The target is a bacterial cysteine methyltransferase: MKTEHHSTLHQRIFDLVEAIPAGKVATYGQIGAIVGGCSGRIVGFALASLRYTEDRQVPWQRVINRQGKISLTGPDAALQRALLEDEGVRFDTEGVIDLAEFGWKT

The starting binder is a nanobody (VHH): QVQLVETGGGLVQPGGSLRLSCTASGFRVSLKIMTWYRQAPGKQRELVAVITNKDNKTNYTDSVRGRFTISRDNTKNMVYLQMNSLKPEDTAVYYCNVGLSDSWGQGTQVTVSS

Modelled complex:
Amino acid sequence: MKTEHHSTLHQRIFDLVEAIPAGKVATYGQIGAIVGGCSGRIVGFALASLRYTEDRQVPWQRVINRQGKISLTGPDAALQRALLEDEGVRFDTEGVIDLAEFGWKT
Amino acid sequence: QVQLVETGGGLVQPGGSLRLSCTASGFRVSLKIMTWYRQAPGKQRELVAVITNKDNKTNYTDSVRGRFTISRDNTKNMVYLQMNSLKPEDTAVYYCNVGLSDSWGQGTQVTVSS
């Protein structure tokens, strides 16, 4: 079992990501800043841990890097893009999401 | 442990149909985003179809839209890909997968030729 502090942090991250509306995105750094006490890298680790979590339905696809791009690669990146496009999010020819249009405003 | 077993592939003529099945173990398909991918010889694995976990929304790559249908049976813990109006360019090994999984099954071969 992870330390109490670490488990609590992951749960706060997941709660916040679940609040992102369909059709909007947030950056890893934005999530970390709102949660407090964690970096965008820690947000990334928490979201990656969803591979091992069978019960929680977190919309991890709505979190992207500060450049407006998907950080995942290969099949996972293709899946993330497909999910976001189904929600109405658009990518330019460089794979960039316009954060002014699609960025989550808290 | 996550395991995915694809079945239902075979040899069919152009215009034919096949139904692929994906048997999942180690997780509940109802709780996860489920996908089908395919890989033709010498090509990268490409996304074919997606079914979401909350509202069962489906999406498809353009080349199969209107011809293929993804579905799931939560009671049997299975995912399906109904493939109609098959074309030679659909020839590939087909794989199902789950969300951010790094586990892949053996896949099932689909061959469309006259």

The site combines a helical stretch of the target, including Pro75, Asp76, Leu79 and Leu83, with Arg51, Trp60 and a loop carrying Thr53, Glu54 and Gln57. The nanobody covers the helical stretch with Ile33, Thr35, Tyr37, Leu47, Val50 and Trp104, while its Leu100 lies against target Arg51, Trp60 and Asp76.

All structures and outcomes here are predictions, with no affinity measurements behind them. Mutations are always in the nanobody, and numbering runs sequentially along each chain rather than following an antibody scheme.

## Position 99

Changing glycine 99 to alanine in CDR3 ranks better, and this variant becomes the baseline. Glycine grazes target Asp76 and Leu79; alanine also reaches target Trp60. Elsewhere, binder Lys57 gains a salt bridge to target Asp86, and the binder's Leu100 backbone gains a hydrogen bond to target Asp76. The methyl group may fill a small gap or steady the loop.

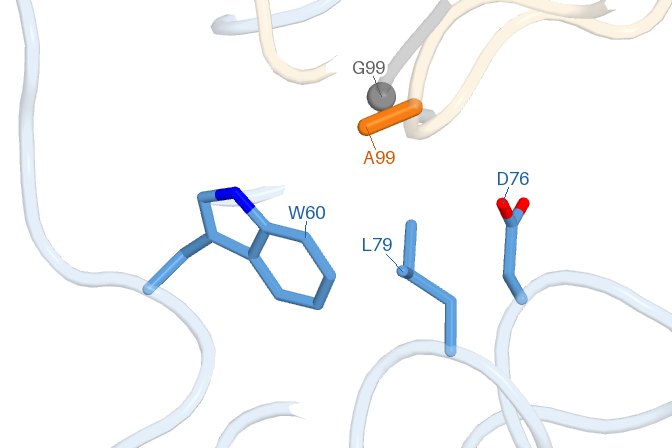
Glycine 99 (gray) to alanine (orange), with target Trp60, Asp76 and Leu79 in blue. Here and below, any dashes link polar atoms that lie close in one sampled model; the text goes by what most predictions agree on, which may be fewer bonds.

## Positions 28, 32 and 52

Arginine 28 to threonine, lysine 32 to arginine and threonine 52 to glutamine together rank better and are carried forward. Thr28 hydrogen-bonds through backbone and side chain to target Glu54, which the old arginine only brushes. The longer Gln52 turns a light contact with target Leu83 into packing. Arg32 gives up lysine's hydrogen bond to the target's Thr53 backbone. No single mutation can take the credit.

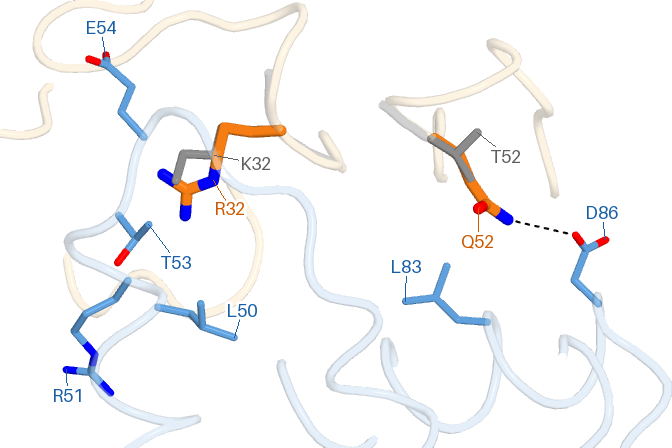
Lysine 32 to arginine and threonine 52 to glutamine, with target Arg51, Thr53, Glu54 and Leu83.

## Position 30

Serine 30 to glycine ranks about the same, so the baseline stays. Neither residue keeps a steady contact with the target, which probably explains the indifference.

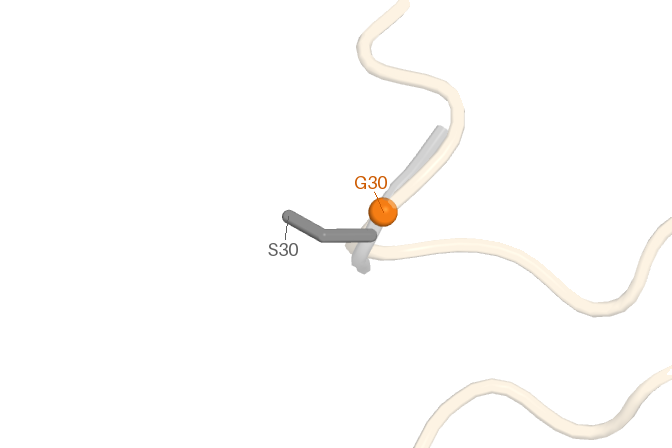
Serine 30 to glycine, with no target residue near enough to draw.

## Position 99 again

With alanine 99 changed to tyrosine, the variant ranks far worse. Alanine sits lightly against target Trp60, Asp76 and Leu79, whereas the tyrosine variant has no reliably predicted placement. A space that accepts a methyl group is likely too tight for an aromatic ring.

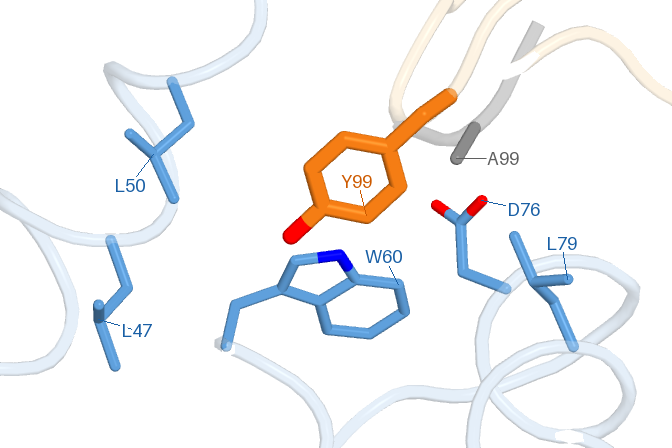
Alanine 99 to tyrosine, with target Trp60, Asp76 and Leu79.

## Position 31

Mutating leucine 31 to asparagine leaves the ranking about level and is not kept. Leucine's packing against target Glu54 gives way to a faint contact with target Gln57, and binder Thr28 loses both hydrogen bonds to Glu54. These CDR1 contacts appear dispensable.

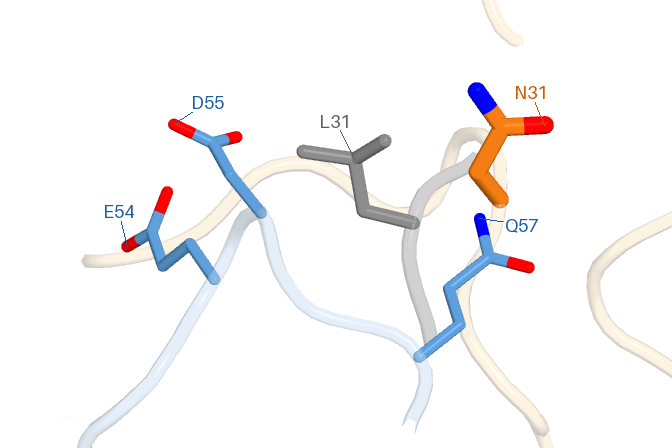
Leucine 31 to asparagine, with target Glu54, Asp55 and Gln57.

## Positions 50, 59 and 100

The combination of valine 50 to alanine, asparagine 59 to aspartate and leucine 100 to phenylalanine ranks far worse. In the baseline, Val50 rests on target Leu79, Asn59 hydrogen-bonds to target Asp86, and Leu100 lies against target Arg51 and Trp60. The variant cannot be placed with confidence, so lost packing, repulsion between aspartates and crowding by the ring all remain possible causes.

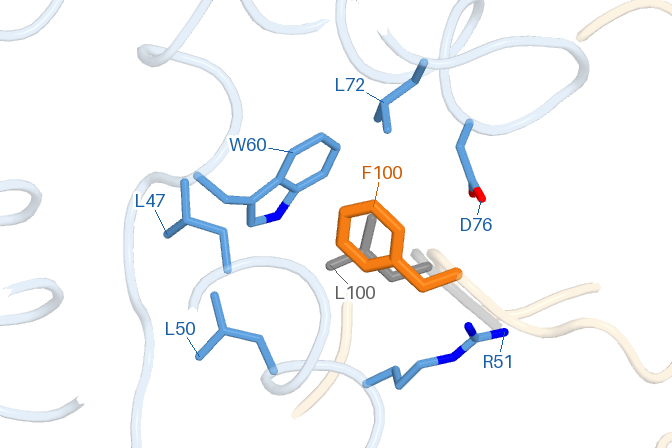
Leucine 100 to phenylalanine, with target Arg51, Trp60 and Asp76.

## Positions 27, 59 and 100

Phenylalanine 27 to leucine, asparagine 59 to glycine and leucine 100 to lysine give a variant that ranks far worse. Position 27 still skims target Glu54, but Gly59 loses the hydrogen bond to target Asp86. Lys100 preserves leucine's packing and backbone bonds while bringing a positive charge near target Arg51. Either the missing bond or that charge could be costly.

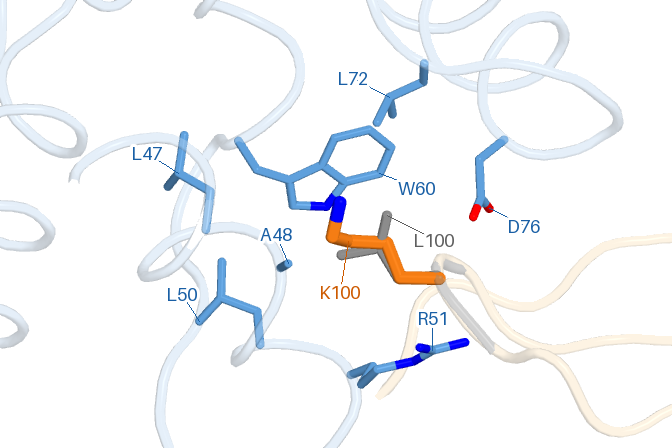
Leucine 100 to lysine, with target Arg51, Trp60 and Asp76.

## Positions 100, 101 and 102

In CDR3, leucine 100 to glycine, serine 101 to asparagine and aspartate 102 to threonine rank far worse as a set. Gly100 keeps its backbone bond to target Asp76 but loses the one to target Arg51, along with the packing on Arg51 and Trp60. Position 101 loses a light contact, and position 102 its salt bridge to target Arg51. Stripping so much from around that arginine plausibly explains the drop.

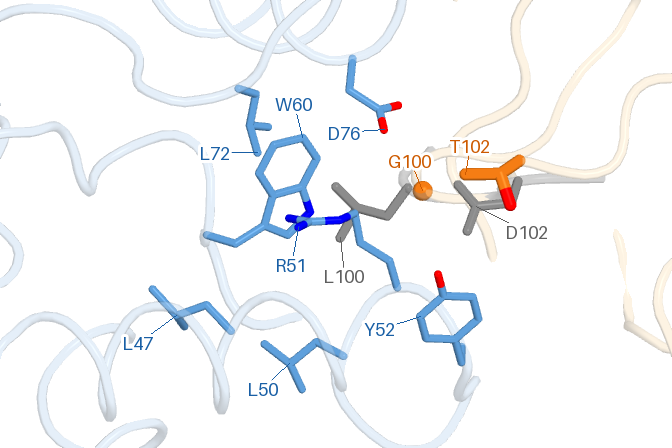
Leucine 100 to glycine and aspartate 102 to threonine, with target Arg51, Trp60 and Asp76.

## Positions 26, 31 and 59

A variant carrying glycine 26 to phenylalanine, leucine 31 to proline and asparagine 59 to aspartate ranks far worse. The nanobody docks differently: positions 26 and 31 leave target Glu54, and position 59 trades its bond to target Asp86 for packing on target Pro75 and Ala78. Charge repulsion or a reshaped CDR1 might drive the shift.

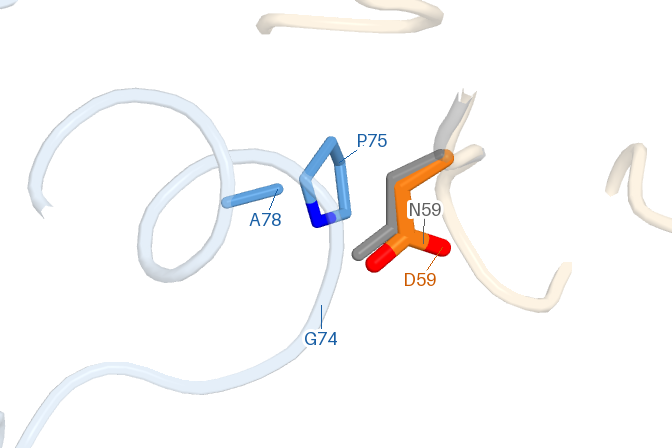
Asparagine 59 to aspartate, with the old binder laid onto the new pose beside target Gly74, Pro75 and Ala78.

## Positions 27, 31 and 33

Changing phenylalanine 27 to tryptophan, leucine 31 to tyrosine and isoleucine 33 to arginine ranks far worse. Trp27 makes no steady contact, while Tyr31 packs against target Glu54 and Asp55. Arg33 exchanges isoleucine's packing on target Leu79 and Leu83 for a hydrogen bond to target Gln61, and binder Gln52 also stops packing on Leu83. A charged side chain probably suits this hydrophobic patch poorly, though it is not tested alone.

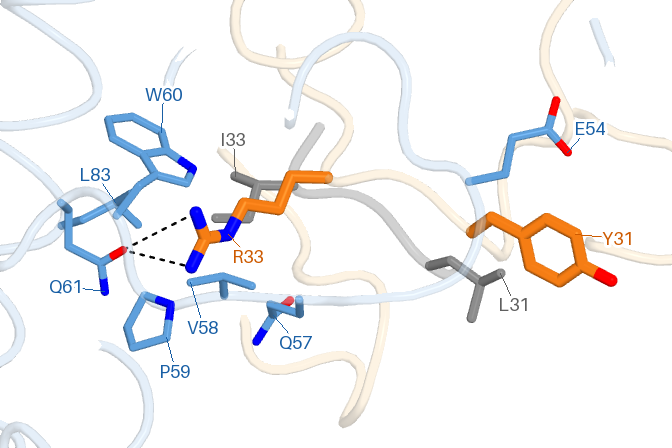
Isoleucine 33 to arginine and leucine 31 to tyrosine, with target Glu54, Gln61 and Leu83.

## Position 32

On its own, arginine 32 to tyrosine ranks far worse. Arginine only brushes target Leu50, Arg51 and Thr53, yet the tyrosine variant yields no dependable pose. Such light contacts do not explain so large a fall.

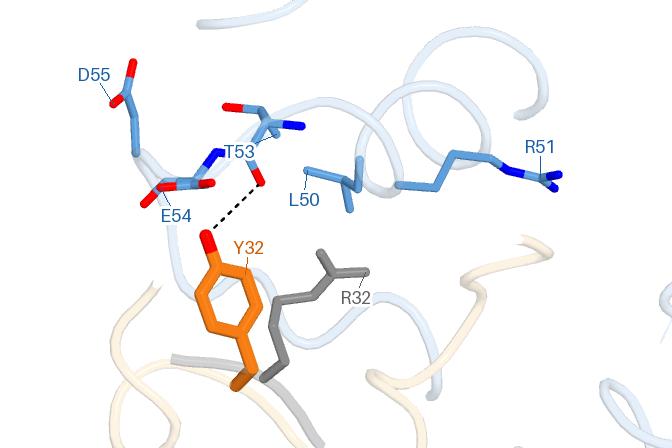
Arginine 32 to tyrosine, with target Leu50, Arg51 and Thr53.

## Positions 27, 52 and 100

Together, phenylalanine 27 to tryptophan, glutamine 52 to asparagine and leucine 100 to phenylalanine rank far worse. Trp27 packs against target Glu54, while binder Thr28 and Leu31 lose their hold on it. The shorter Asn52 scarcely reaches target Leu83. Phe100 adds packing on target Leu72 and Asp76 but loses both backbone hydrogen bonds, suggesting that the ring displaces the loop.

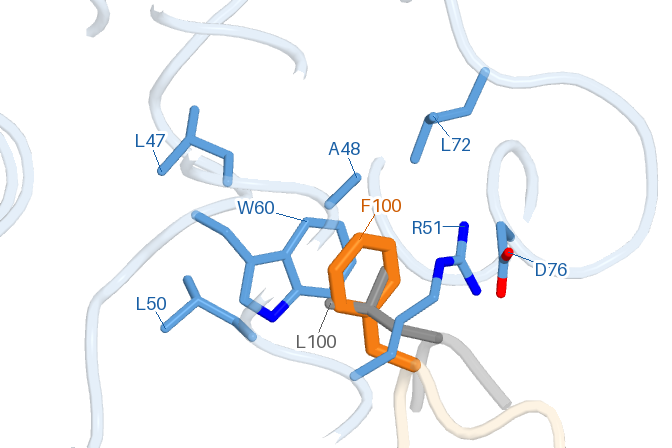
Leucine 100 to phenylalanine, with target Arg51, Trp60, Leu72 and Asp76.

## Positions 26, 53 and 101

Glycine 26 to histidine, asparagine 53 to glycine and serine 101 to asparagine rank better, making a new baseline. Positions 26 and 101 keep their light contacts with target Glu54 and Asp76, respectively, and position 53 eases off target Gln57. Binder Asn59 gains packing on target Asp86, but target Glu54 loses a hydrogen bond from Thr28 and packing from Leu31. The contacts offer no clear reason for the gain.

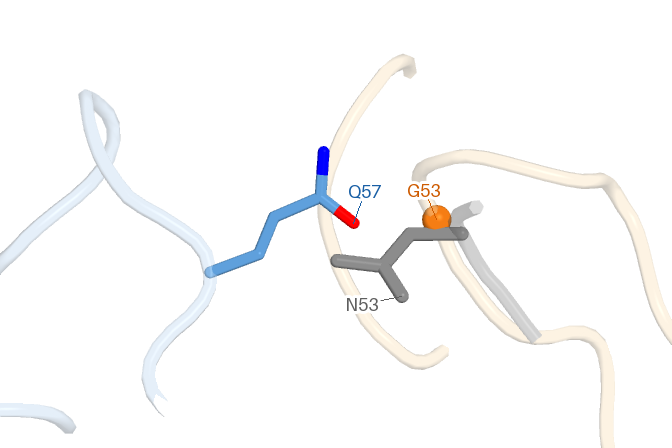
Asparagine 53 to glycine, with target Gln57.

## Positions 33, 35 and 102

With isoleucine 33 to methionine, threonine 35 to valine and aspartate 102 to serine, the design ranks worse. Met33 and Val35 maintain packing on target Leu79, and Met33 picks up target Leu83 as binder Gln52 lets go. Ser102 loses the salt bridge to target Arg51, a plausible cost that new packing elsewhere does not seem to repay.

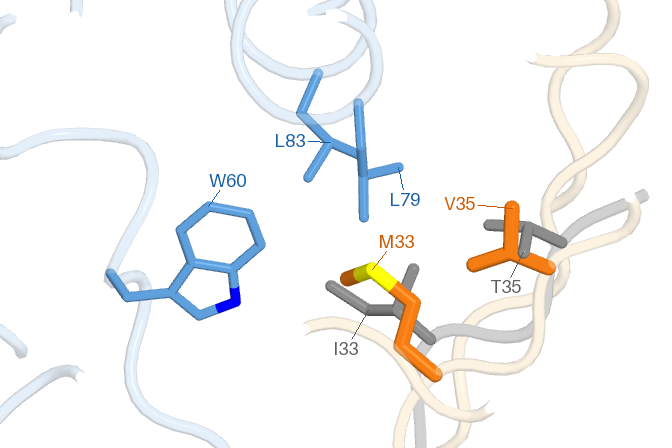
Isoleucine 33 to methionine and threonine 35 to valine, with target Trp60, Leu79 and Leu83.

## Position 54

Lysine 54 to proline roughly ties with the baseline and is not adopted. A backbone hydrogen bond to target Gln57 fades to a light touch, and binder Gln52 stops packing on target Leu83. Neither interaction looks essential here.

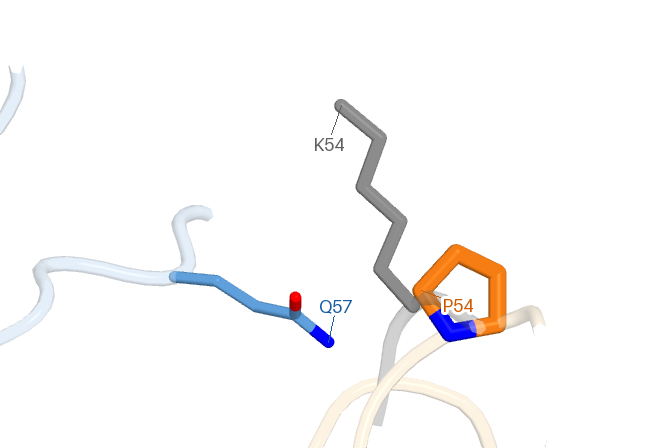
Lysine 54 to proline, with target Gln57.

## Position 100

The single mutation of leucine 100 to tryptophan ranks worse. The larger side chain still covers target Arg51 and Trp60, extends to target Leu47, Ala48 and Leu72, and comes with an added backbone bond to Arg51, though packing on target Asp76 goes. These broader contacts do not explain the result; fitting the ring may carry a cost.

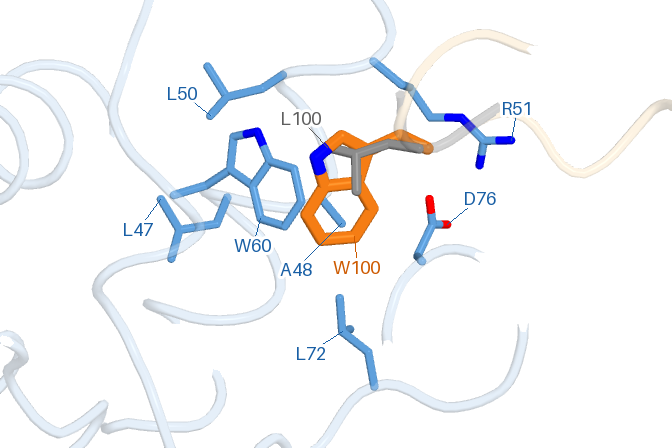
Leucine 100 to tryptophan, with target Leu47, Ala48, Arg51, Trp60 and Leu72.

## Positions 28, 31 and 59

Threonine 28 to phenylalanine, leucine 31 to histidine and asparagine 59 to proline rank about the same, and the baseline holds. Position 28 still grazes target Glu54, and Pro59 retains the packing on target Asp86. His31 gains a backbone bond to target Gln57, while binder Leu100 loses its bond to target Asp76 and binder Asp102 comes close to that like-charged residue. Gains and losses may cancel.

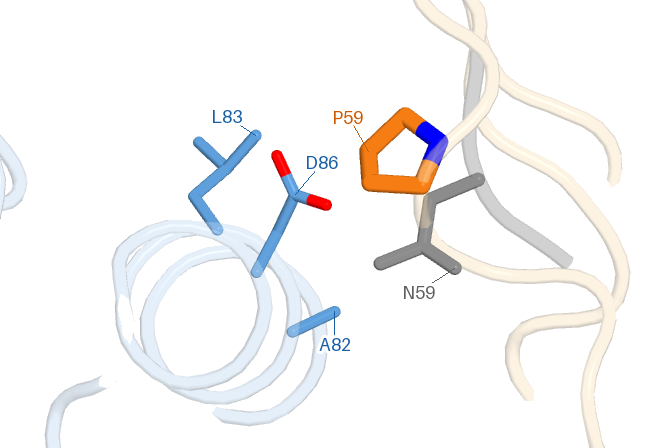
Asparagine 59 to proline, with target Ala82, Leu83 and Asp86.

## Position 32 again

Changing arginine 32 to serine ranks worse. Light contacts with target Leu50, Arg51, Thr53 and Glu54 give way to one with target Gln57. Binder Asn59 also loses its packing on target Asp86, and binder Asp102 its salt bridge to target Arg51. Arginine may therefore help seat the wider interface.

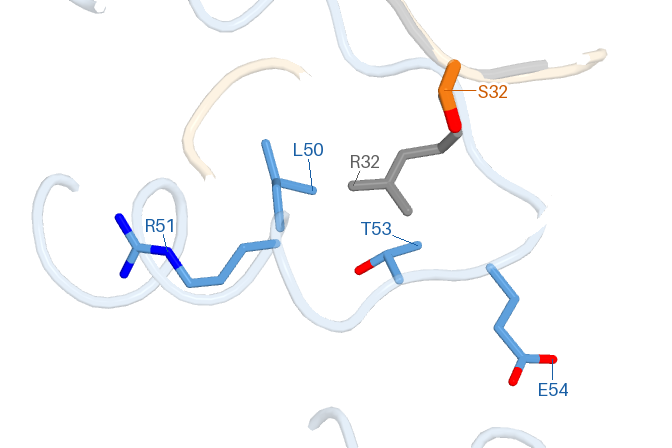
Arginine 32 to serine, with target Leu50, Arg51, Thr53 and Glu54.

## What the target wants

The best design ranks far better than the start and has a confidently predicted interface. It carries His26, Thr28, Arg32, Gln52, Gly53, Ala99 and Asn101: QVQLVETGGGLVQPGGSLRLSCTASHFTVSLRIMTWYRQAPGKQRELVAVIQGKDNKTNYTDSVRGRFTISRDNTKNMVYLQMNSLKPEDTAVYYCNVALNDSWGQGTQVTVSS

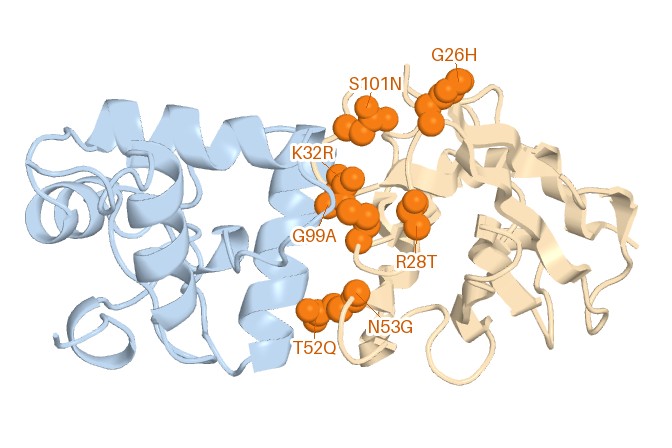
The final complex, with the target pale blue, the binder pale orange and side chains that differ from the start as orange spheres.

The predictions favor an uncharged, largely hydrophobic surface over target Pro75, Ala78 and Leu79, supplied by binder Ile33, Thr35, Tyr37, Leu47, Val50 and Trp104. Beside it, binder Gln52 meets target Leu83, while positive Lys57 and neutral Asn59 meet target Asp86.

In CDR3, they favor a small alanine at 99, leucine at 100 against target Arg51 and Trp60, and an acidic residue at 102 to pair with that arginine. In CDR1, arginine at 32 outranks both tyrosine and serine, whereas positions 28, 30 and 31 tolerate some change.

The clearest things to avoid are tyrosine at 99 and tryptophan at 100. Combined mutations also caution against a charge at 33, an acid at 59, other replacements for Leu100 and losing Asp102. Against this target, extra contacts alone do not ensure better predicted binding.